# Editing a nanobody against a CarD-like protein

The target is the CarD-like/TRCF RNAP-interacting domain-containing protein from Bacillales.

Target sequence: MFEIGDVVIYSEHGLCKIDDICKKELFGETRLYYVLHPLGEQTLKISTPVDGKKKRIMRTMNREEAVELMDVFGKPGIDWVDDPKHRARAYQALVQSGDRQKIAEVAGALMDKKLNTDQKIYDQDRKILNHVQSILFRELSMALGISIDEVADQVEERILAATPQ

Starting nanobody, numbered sequentially along its chain: QVQLVESGGGLVQPGGSLRLSCAASGRIYDDDTTNWVRQPPGKGLEWVSGIGNDDDTITYADSVEGRFTIIRDNDKKMVYLQMTSLKTEDTAVYYCARTLGYPFIDRYEGQGTQVTVSS

A model of the two together, with the target as the first chain:
């Protein structure tokens, strides 16, 4: 249960602030709704049911969770799926699960290919990686109290250290 | 691959009404959002409204809240945008787009439908 003023991760809009929790009559019934807006764009108003069927809204991580998540990048990632279409589907499903460890593992696998091989990644892999980096690294930045660039540097260091030369 | 086709645009006077339709073909996932975005003449894209495909999530831009209503018909695979109290500022090409769940990058799949609000 979130409170007014909380910063959360909301679906395709990323970081959002909860402005209100109120009853609304929509679609023929009265339900309790979170009212939220994307950070950096206060001209949108999103109303989502508190008791929604799918998890569209998740809390941001705390510092302890962020420290543990940084360690994921120094460990073996998920298995590589050779077929690009099957890989894109599998990775999108993991990202959509909202499980930060799985999301970090996806980012780690894609970054490892980018950093440790001359193999080019496909456009869909790049889109998935860019999206995960834009959200996950911002979360880590907020939780750790460091810049996004500093998060990126530390993640790269851990990935490169996990692949001895 | 999903295809989205917009229709229902036209020329209307200020204060008038239009109903835009977004027809989907292909698979629609439960956690997707169907969205209306618009591009006014010579300007960038602007988010207008969105609706969850299998939940009751709603998004409106402040500029259209109270004037526009987004409507979902899952049986017909249709999403509508009921526009009322139209203003000249609402003149734009309107696109429907499907976004996938968290975290996702928005995309556009249709050619759009022109709405012109003029005396």
């Amino acid at each position: 249960m979130f409170e007014i003023g909380d910063v959360v991760i909301y679906s395709e809009h990323g970081l959002c602030k909860i402005d209100d929790i109120c009853k609304k009559e929509l679609f023929g019934e009265t339900r309790l709704y979170y009212v939220l807006h994307p950070l950096g764009e206060q001209t949108l108003k999103i109303s989502t049911p508190v008791d929604g069927k799918k998890k569209r809204i998740m809390r941001t991580m705390n510092r302890e969770e962020a420290v543990e998540l940084m360690d994921v990048f120094g460990k073996p990632g998920i298995d590589w799926v050779d077929d690009p279409k099957h890989r894109a589907r599998a990775y999108q499903a993991l990202v959509q699960s909202g499980d930060r460890q799985k999301i970090a593992e996806v980012a780690g696998a894609l970054m490892d290919k980018k950093l440790n091989t001359d193999q080019k990644i496909y456009d869909q892999d790049r889109k998935i990686l860019n999206h995960v980096q834009s959200i996950l690294f911002r979360e880590l930045s907020m939780a750790l109290g460091i810049s996004i660039d500093e998060v990126a540097d530390q993640v790269e260091e851990r990935i490169l250290a996990a692949t001895p030369q | 691959q999903v295809q989205l086709v917009e229709s229902g645009g036209g020329l209307v006077q200020p204060g008038g009404s239009l109903r835009l339709s977004c027809a989907a073909s292909g698979r629609i996932y439960d956690d997707d959002t169907t969205n209306w975005v618009r591009q006014p003449p010579g300007k960038g894209l602007e988010w207008v409204s969105g609706i969850g495909n299998d939940d009751d999530t709603i998004t409106y831009a402040d500029s259209v809240e109270g004037r526009f209503t987004i409507i979902r018909d899952n049986d017909k695979k249709m999403v509508y945008l009921q526009m009322t109290s139209l203003k000249t500022e609402d003149t734009a090409v309107y696109y429907c787009a499907r976004t996938l769940g968290y975290p996702f990058i928005d995309r556009y799949e249709g050619q759009g439908t022109q709405v012109t609000v003029s005396s």

The structures and binding effects described here, however plausible, are computed predictions rather than measurements.

## 1. Leu100Met/Tyr102Arg

Q: Is the Leu100Met/Tyr102Arg mutant a better binder than the template, meaning the best design so far, here the starting nanobody?

A: No, it is predicted to be far poorer. In the template, Leu100 grazes the target's Glu12, Gln92 and Gln96, while Tyr102 rests on its Ile9, Ser11 and Met58. The mutant cannot be placed reliably, so neither edit can be singled out, and neither is kept.

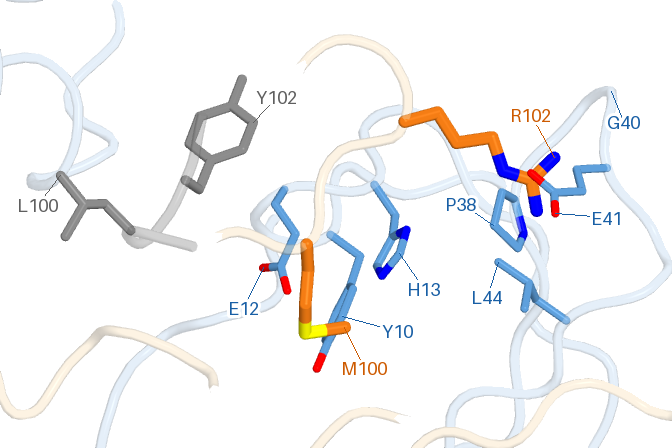
Leu100Met/Tyr102Arg laid onto the template's pose, with old side chains grey, new ones orange and target residues, including Glu12, His13 and Glu41, blue. Here and below, any dashes link polar atoms that lie close in one sampled model; a bond that most other predictions lack is treated as absent in the text.

## 2. Asp56Gly/Leu100Asp

Q: Does Asp56Gly/Leu100Asp compromise binding?

A: Yes, predicted binding is badly compromised, and the template stays. Binder Asp56 lies against target Phe27 and forms a salt bridge with target Arg31, despite the like charge of nearby Glu29. Glycine has no side chain to do either job, and Asp100 puts a charge where leucine was. Either could hurt, but there is no dependable model to show which.

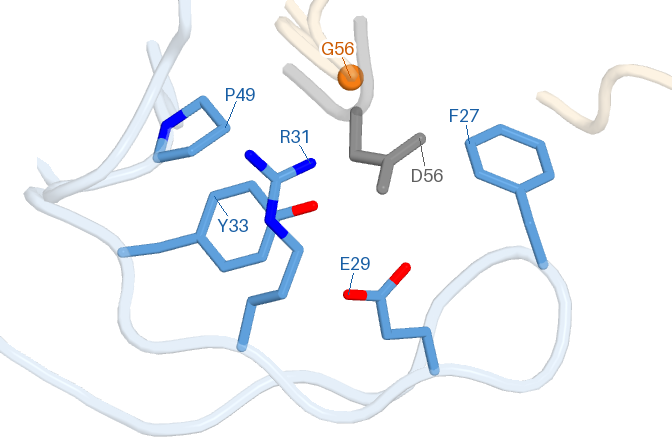
Asp56Gly beside target Phe27, Glu29 and Arg31.

## 3. Ile51Leu/Asp56Arg

Q: Would Ile51Leu/Asp56Arg outcompete the template for the target?

A: No, it is expected to lose by a wide margin and is dropped. Binder Ile51 and Asp56 both lean on target Phe27. The mutant's position is uncertain, but arginine may turn the attraction to target Arg31 into repulsion, and leucine's different branching may alter the fit against the ring.

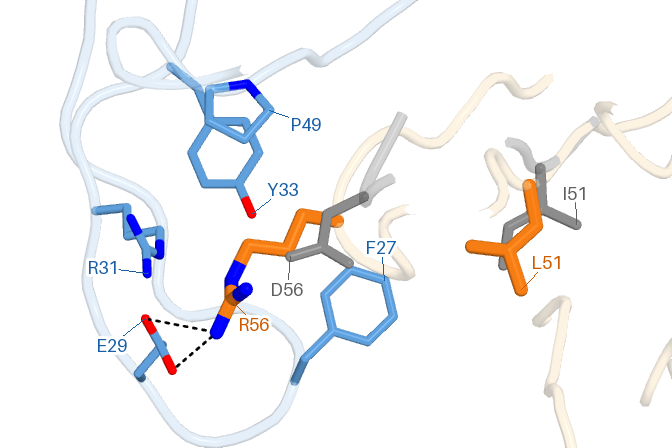
Ile51Leu/Asp56Arg near target Phe27, Glu29 and Arg31.

## 4. Asp31Gly/Asp32Lys

Q: Is Asp31Gly/Asp32Lys a favourable change for binding the target?

A: No, it is predicted to be unfavourable, so the template stands. Binder Asp31 brushes target Arg56 and Gln96, and binder Asp32 hydrogen-bonds to that arginine through its backbone. No clear binding arrangement emerges for the mutant. Removing acids and adding lysine near a positive target residue is a plausible cause.

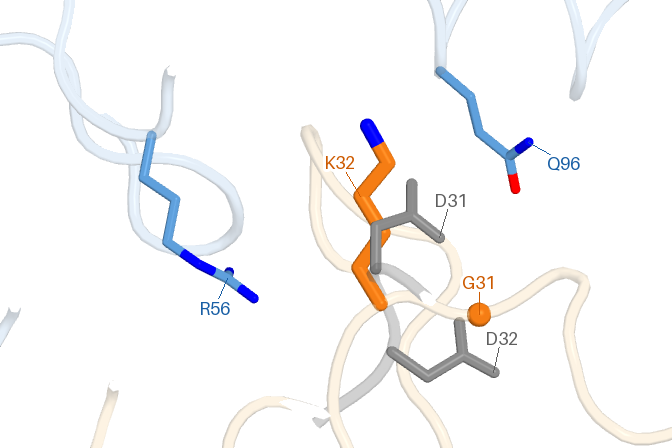
Asp31Gly/Asp32Lys with target Arg56 and Gln96.

## 5. Phe104Tyr/Ile105Leu

Q: Does Phe104Tyr/Ile105Leu leave affinity intact?

A: No, computed affinity drops, and the edits are set aside. Binder Phe104 sits against target Glu12, and binder Ile105 against target His131. Adding a hydroxyl and moving a branch are modest changes, so this loop may be sensitive to polarity or shape, though the new contacts are unknown.

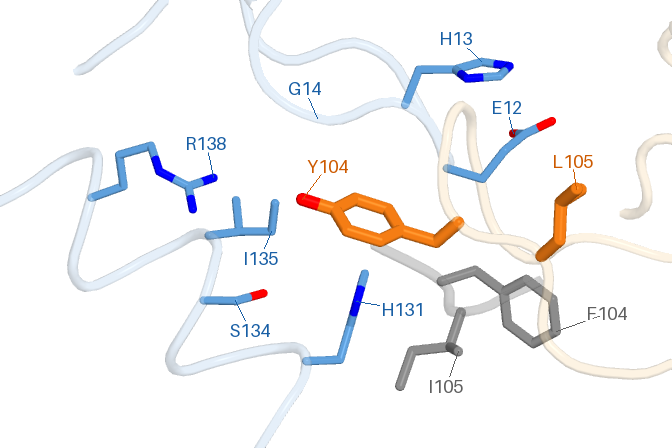
Phe104Tyr/Ile105Leu overlaid on the template's pose, near target Glu12, His131 and Ile135.

## 6. Asp32Tyr/Asp55Glu

Q: Is the effect of Asp32Tyr/Asp55Glu on affinity positive, negative or null?

A: Strongly negative in the prediction, so the template is unchanged. Target Arg56 forms a salt bridge with binder Asp55 and a hydrogen bond with the backbone of binder Asp32. Glutamate keeps the charge but reaches farther, while tyrosine trades charge for bulk. Either may disturb this site; the mutant's model is too uncertain to tell.

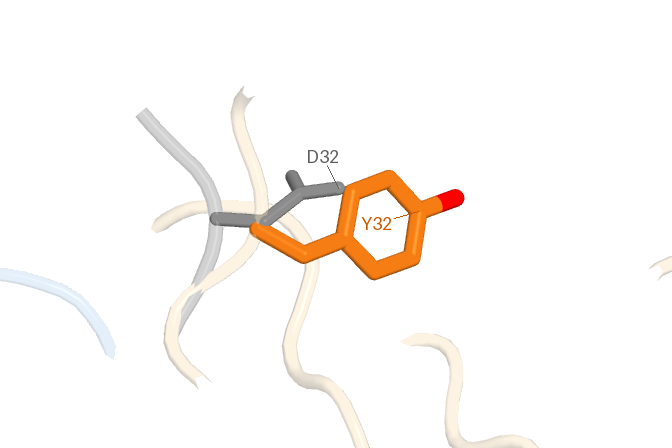
Asp32Tyr laid onto the template's pose, with no target residue close enough to draw.

## 7. Asp55Thr/Thr99Tyr

Q: Does Asp55Thr/Thr99Tyr make a better binder than the template?

A: No, it is modelled as a poorer one and is not kept. Threonine cannot reproduce the salt bridge from binder Asp55 to target Arg56. Binder Thr99 only skims target Glu12, and tyrosine there needs more room. Without a trustworthy structure, both lost charge and crowding remain possible explanations.

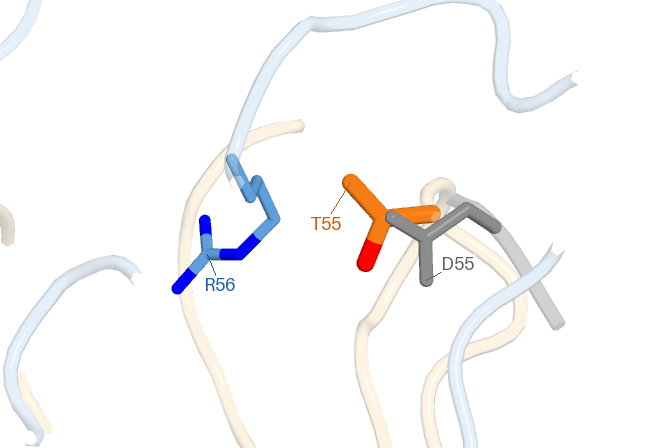
Asp55Thr beside target Arg56.

## 8. Leu100Lys/Tyr102Phe

Q: Is binding compromised by Leu100Lys/Tyr102Phe?

A: Yes, severely, according to the prediction, and the template stays. The mutant has no reliable placement. Phenylalanine retains the ring that binder Tyr102 sets against target Ile9, Ser11 and Met58. Mutants 1 and 2 also replace binder Leu100, so suspicion falls there, although its faint contacts do not explain such losses.

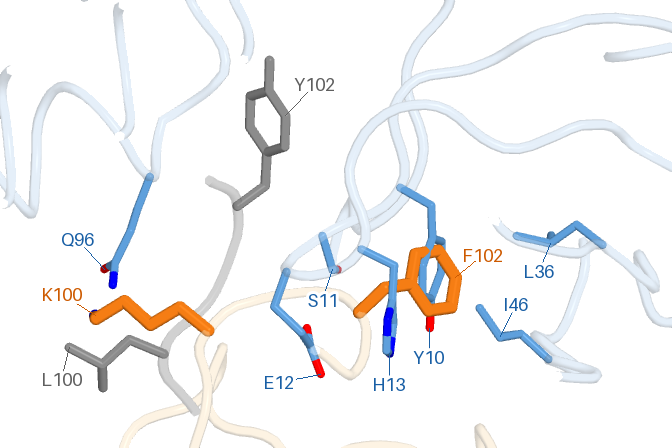
Leu100Lys/Tyr102Phe superimposed on the template's pose, near target Ser11, Glu12 and Gln96.

## 9. Asp55Phe/Pro103Val

Q: Would Asp55Phe/Pro103Val beat the template in competition for the target?

A: No, it is predicted to lose heavily and is discarded. Phenylalanine removes the charge that pairs with target Arg56. Binder Pro103 nestles against target Val95 and His131, with a backbone hydrogen bond to the latter, and valine might loosen that loop. Both reasons are inferences, since the mutant's binding mode is unresolved.

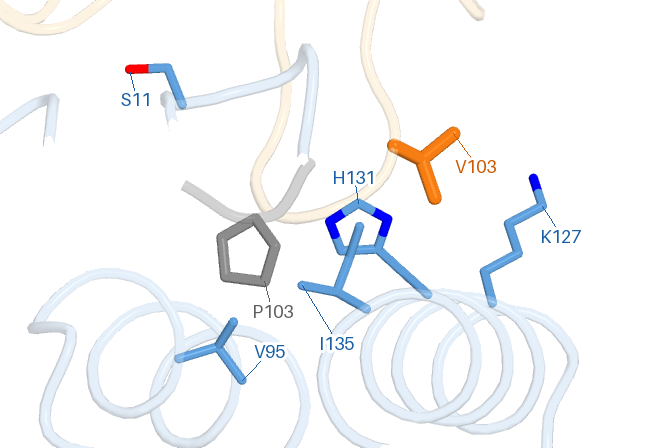
Pro103Val laid onto the template's pose, near target Val95, His131 and Ile135.

## 10. Asp56Gln/Thr57Ser

Q: Could Asp56Gln/Thr57Ser be called a favourable change for binding?

A: Yes, it is predicted to be favourable. Binder Gln56 gives up the salt bridge but hydrogen-bonds to the target's Arg31 and Tyr33, and also touches its Phe27 and Pro49. A neutral amide probably suits this patch because it can bond without repelling target Glu29. Binder Ser57 keeps threonine's hydrogen bond and packing with target Thr48 and now engages target Arg56 in the same way. The edits share the credit, and this mutant becomes the template.

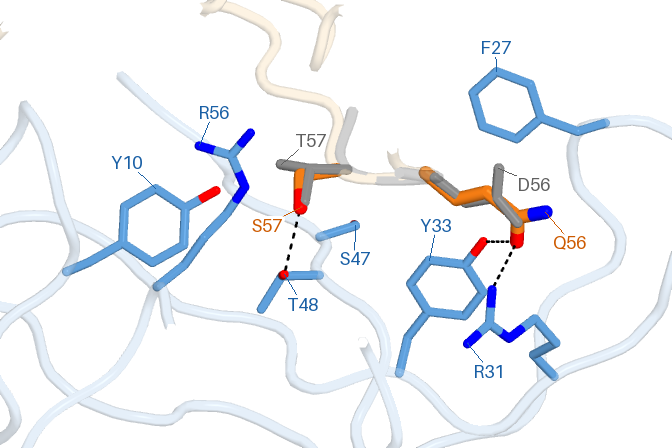
Asp56Gln/Thr57Ser among target Phe27, Arg31, Tyr33, Thr48 and Arg56.

## 11. Tyr102Arg/Pro103Tyr

Q: Is affinity left intact by Tyr102Arg/Pro103Tyr?

A: Yes, predicted affinity is about the same. In the current template, Tyr102 and Pro103 make only glancing contact. Binder Arg102 reaches target Ser11 and Met58 and hydrogen-bonds to the backbone of target Gly98. Binder Tyr103 lies against target Val95, Ile103 and Ile135, bonding to target Glu139 and, through the backbone, His131. The contacts do not explain why no gain follows, and the template stays.

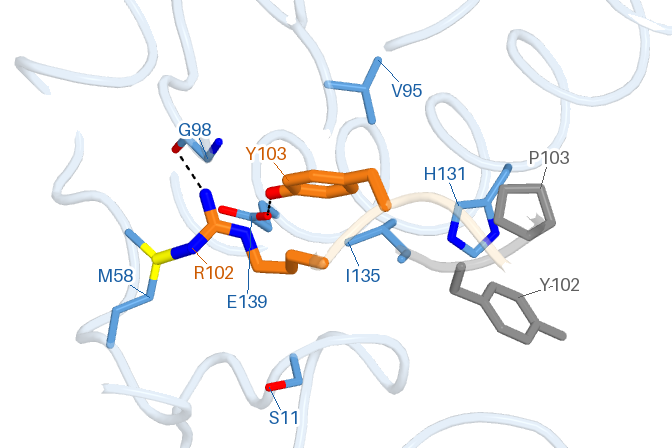
Tyr102Arg/Pro103Tyr near target Met58, Gly98, His131 and Glu139, with the template laid onto the new pose.

## 12. Gln56His/Phe104Val

Q: Does Gln56His/Phe104Val have a positive, negative or null effect on affinity?

A: About null, as computed, so neither edit is kept. Binder His56 still touches target Phe27 but lacks glutamine's hydrogen bonds to target Arg31 and Tyr33. The template's Phe104 meets target Gln92, Ile128 and His131, of which valine reaches only His131. Binder Ile58 gains contact with target Leu26, which may offset some of the loss.

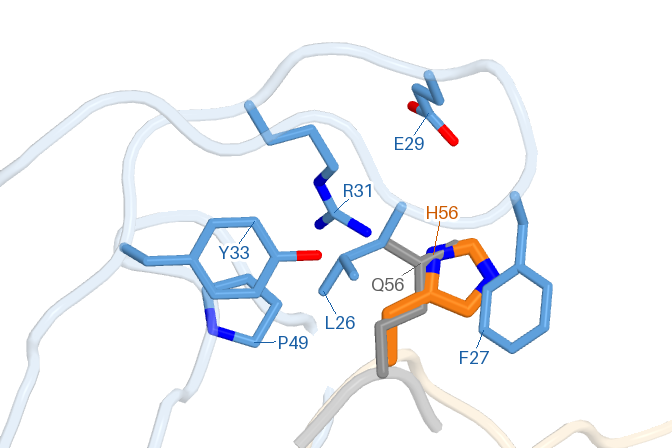
Gln56His beside target Phe27, Arg31 and Tyr33.

## 13. Gln56Asp/Tyr102Arg

Q: Is the Gln56Asp/Tyr102Arg version a better binder than the template?

A: No, they are predicted to be on par, and the template is retained. Binder Asp56 swaps glutamine's hydrogen bonds for the original salt bridge with target Arg31, again close to target Glu29. Binder Arg102 replaces a scarcely engaged tyrosine and pairs with target Glu41. That pairing may compensate, or binder Ser57 may account for much of mutant 10's gain.

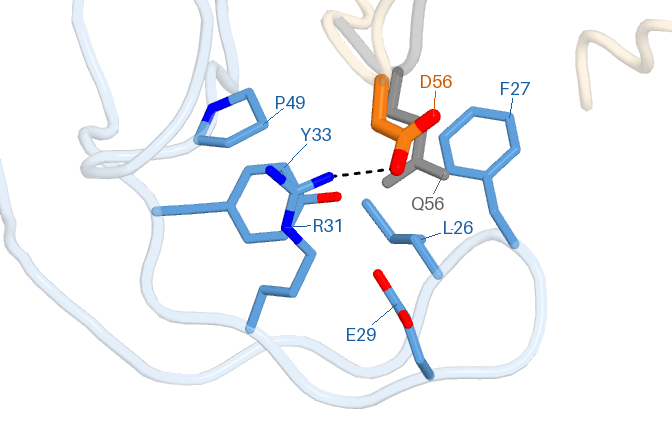
Gln56Asp near target Phe27, Glu29 and Arg31.

## 14. Gln56Val/Phe104Asp

Q: Does binding suffer with Gln56Val/Phe104Asp?

A: Yes, modelled binding suffers greatly, and the edits are dropped. Binder Val56 touches target Phe27 and Tyr33 without glutamine's hydrogen bonds. Binder Asp104 hardly reaches target Gln92 and loses phenylalanine's contact with target Ile128 and His131. Target Arg56 gains bonds to binder Thr33 and Asp54 but loses its packing with binder Ser57. Since mutant 12 tolerates losing the glutamine's bonds, a charge at position 104 is the likelier problem, though it is not tested alone.

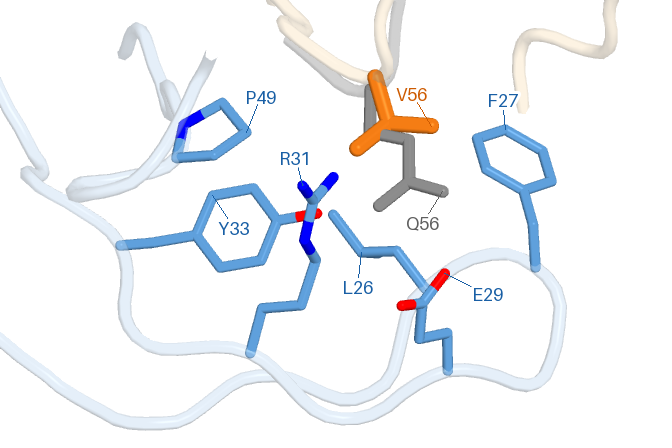
Gln56Val with target Phe27, Arg31 and Tyr33.

## 15. Gly52Arg/Ile58Met

Q: Would Gly52Arg/Ile58Met outcompete the template?

A: Yes, it is predicted to do so. Binder Met58 keeps the backbone pairing with target Ser47 and exchanges isoleucine's contact with target Phe27 for packing against target Lys24, Tyr33 and Ser47. Its long, flexible chain may fit these strands better. Where glycine hardly reached target Arg56, binder Arg52 lies against it despite their like charges, perhaps eased by a new salt bridge from binder Asp54 to that target residue.

The whole binder also shifts. Its Asp62 now touches target Leu44 and bonds to that backbone, while its Trp47 leaves target His13 and its Gln56 leaves target Phe27 and Pro49. Neither edit can be credited alone, and both enter the template.

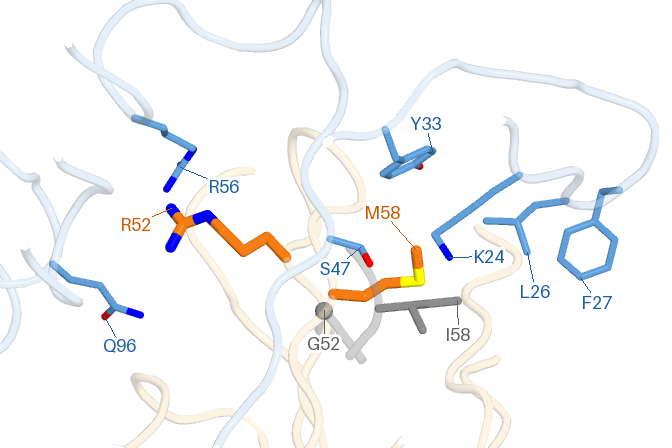
Gly52Arg/Ile58Met among target Lys24, Tyr33, Ser47 and Arg56.

## 16. Arg52Asp/Ser57Phe

Q: Is Arg52Asp/Ser57Phe favourable for binding the target?

A: No, it is computed to be highly unfavourable, and the template stands. Aspartate might seem a better partner for target Arg56 than binder Arg52. However, phenylalanine removes the hydroxyl of binder Ser57, which hydrogen-bonds to target Thr48, and may crowd that strand. No convincing complex is available to separate these effects.

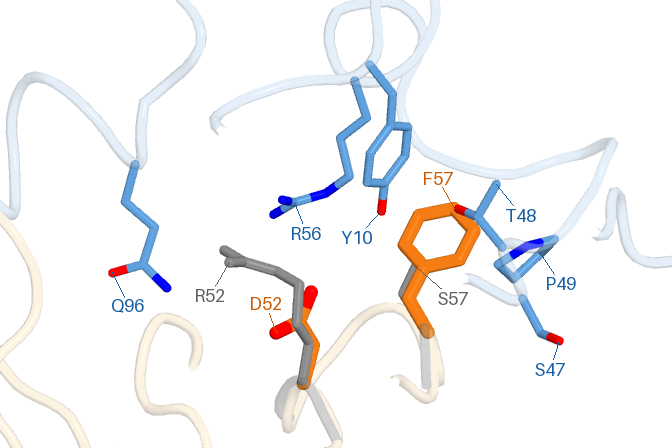
Arg52Asp/Ser57Phe overlaid on the template's pose, near target Thr48 and Arg56.

## 17. Arg52Lys/Ser57Arg

Q: Does affinity remain intact with Arg52Lys/Ser57Arg?

A: No, predicted affinity falls sharply, and neither edit is kept. Binder Lys52 preserves the charge next to target Arg56, but binder Arg57 brings bulk and further positive charge where serine fits against target Thr48. The new contacts are uncertain. Together with mutant 16, this suggests little room at position 57, although both mutants also lose Arg52.

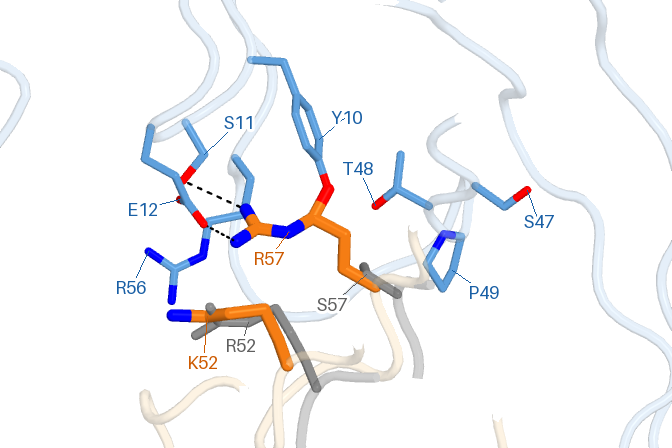
Arg52Lys/Ser57Arg near target Tyr10, Thr48 and Arg56.

## 18. Gly101Ser/Phe104Gln

Q: Is the effect of Gly101Ser/Phe104Gln on affinity positive, negative or null?

A: The predicted effect is negative, so the template stays. Binder Gly101 skims target Gln96, and serine meets target Gln92 and Gln124 just as lightly. Binder Phe104 rests on target Gln92, Val95 and Ile128, whereas glutamine merely brushes target Lys127. Binder Leu100 also loses its contact with target Gln96. Reduced nonpolar packing on these helices is a likely cause, though replacing glycine may contribute.

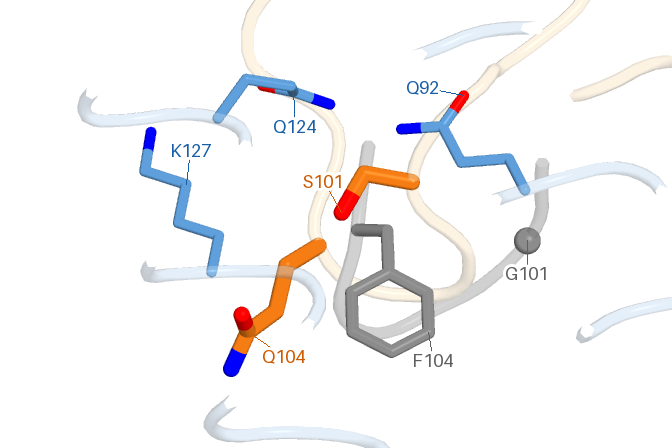
Gly101Ser/Phe104Gln near target Gln92, Gln124 and Lys127, with the template laid onto the new pose.

## The resulting design and its lessons

The best design overall is mutant 15, which carries Gly52Arg/Asp56Gln/Thr57Ser/Ile58Met. It is predicted to bind far better than the starting nanobody, and its interface is modelled with moderate confidence.

Final sequence: QVQLVESGGGLVQPGGSLRLSCAASGRIYDDDTTNWVRQPPGKGLEWVSGIRNDDQSMTYADSVEGRFTIIRDNDKKMVYLQMTSLKTEDTAVYYCARTLGYPFIDRYEGQGTQVTVSS

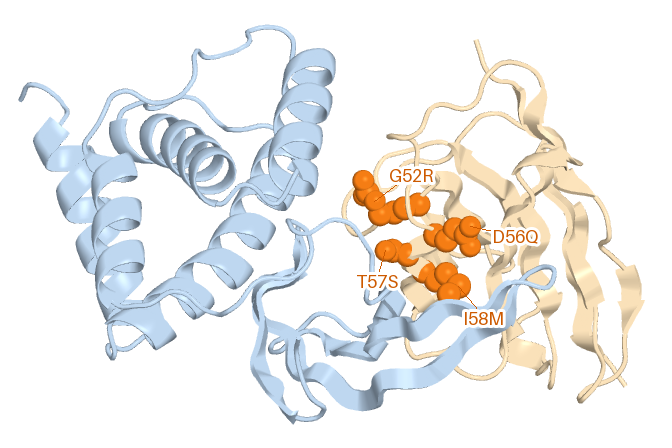
The whole final complex, with the target pale blue, the binder pale orange and side chains that differ from the start as orange spheres.

Because every mutant combines edits, preferences at single positions are inferences. The predictions favour a binder that runs along the target's strand from Leu44 to Thr48. Binder Met58, Tyr60 and Asp62 pair backbone to backbone with target Ser47, Lys45 and neighbouring Thr43. Binder Trp47, Thr59 and Glu65 add packing along this stretch, while binder Ile71 and Asp73 cover target Phe27.

Beside that strand, the predictions favour a small hydroxyl side chain at binder position 57 and a flexible nonpolar one at 58. Position 56 accepts polar glutamine, histidine or aspartate, whereas mutants with glycine, valine or arginine there fare badly. Around target Arg56, they favour keeping binder Asp54 and Asp55 as salt-bridge partners, alongside Arg52.

Against the target's helices, the predictions favour nonpolar binder residues: Leu100 on target Gln92, Ala93 and Gln96, Pro103 on target His131, and Phe104 on target Gln92, Val95 and Ile128. Arginine at 102, tyrosine at 103 and valine at 104 are tolerated in some combinations. The binder changes they disfavour are bulk at 57, replacement of Leu100 or Asp55, loss of the acids at 31 and 32, and a charged or more polar side chain at 104.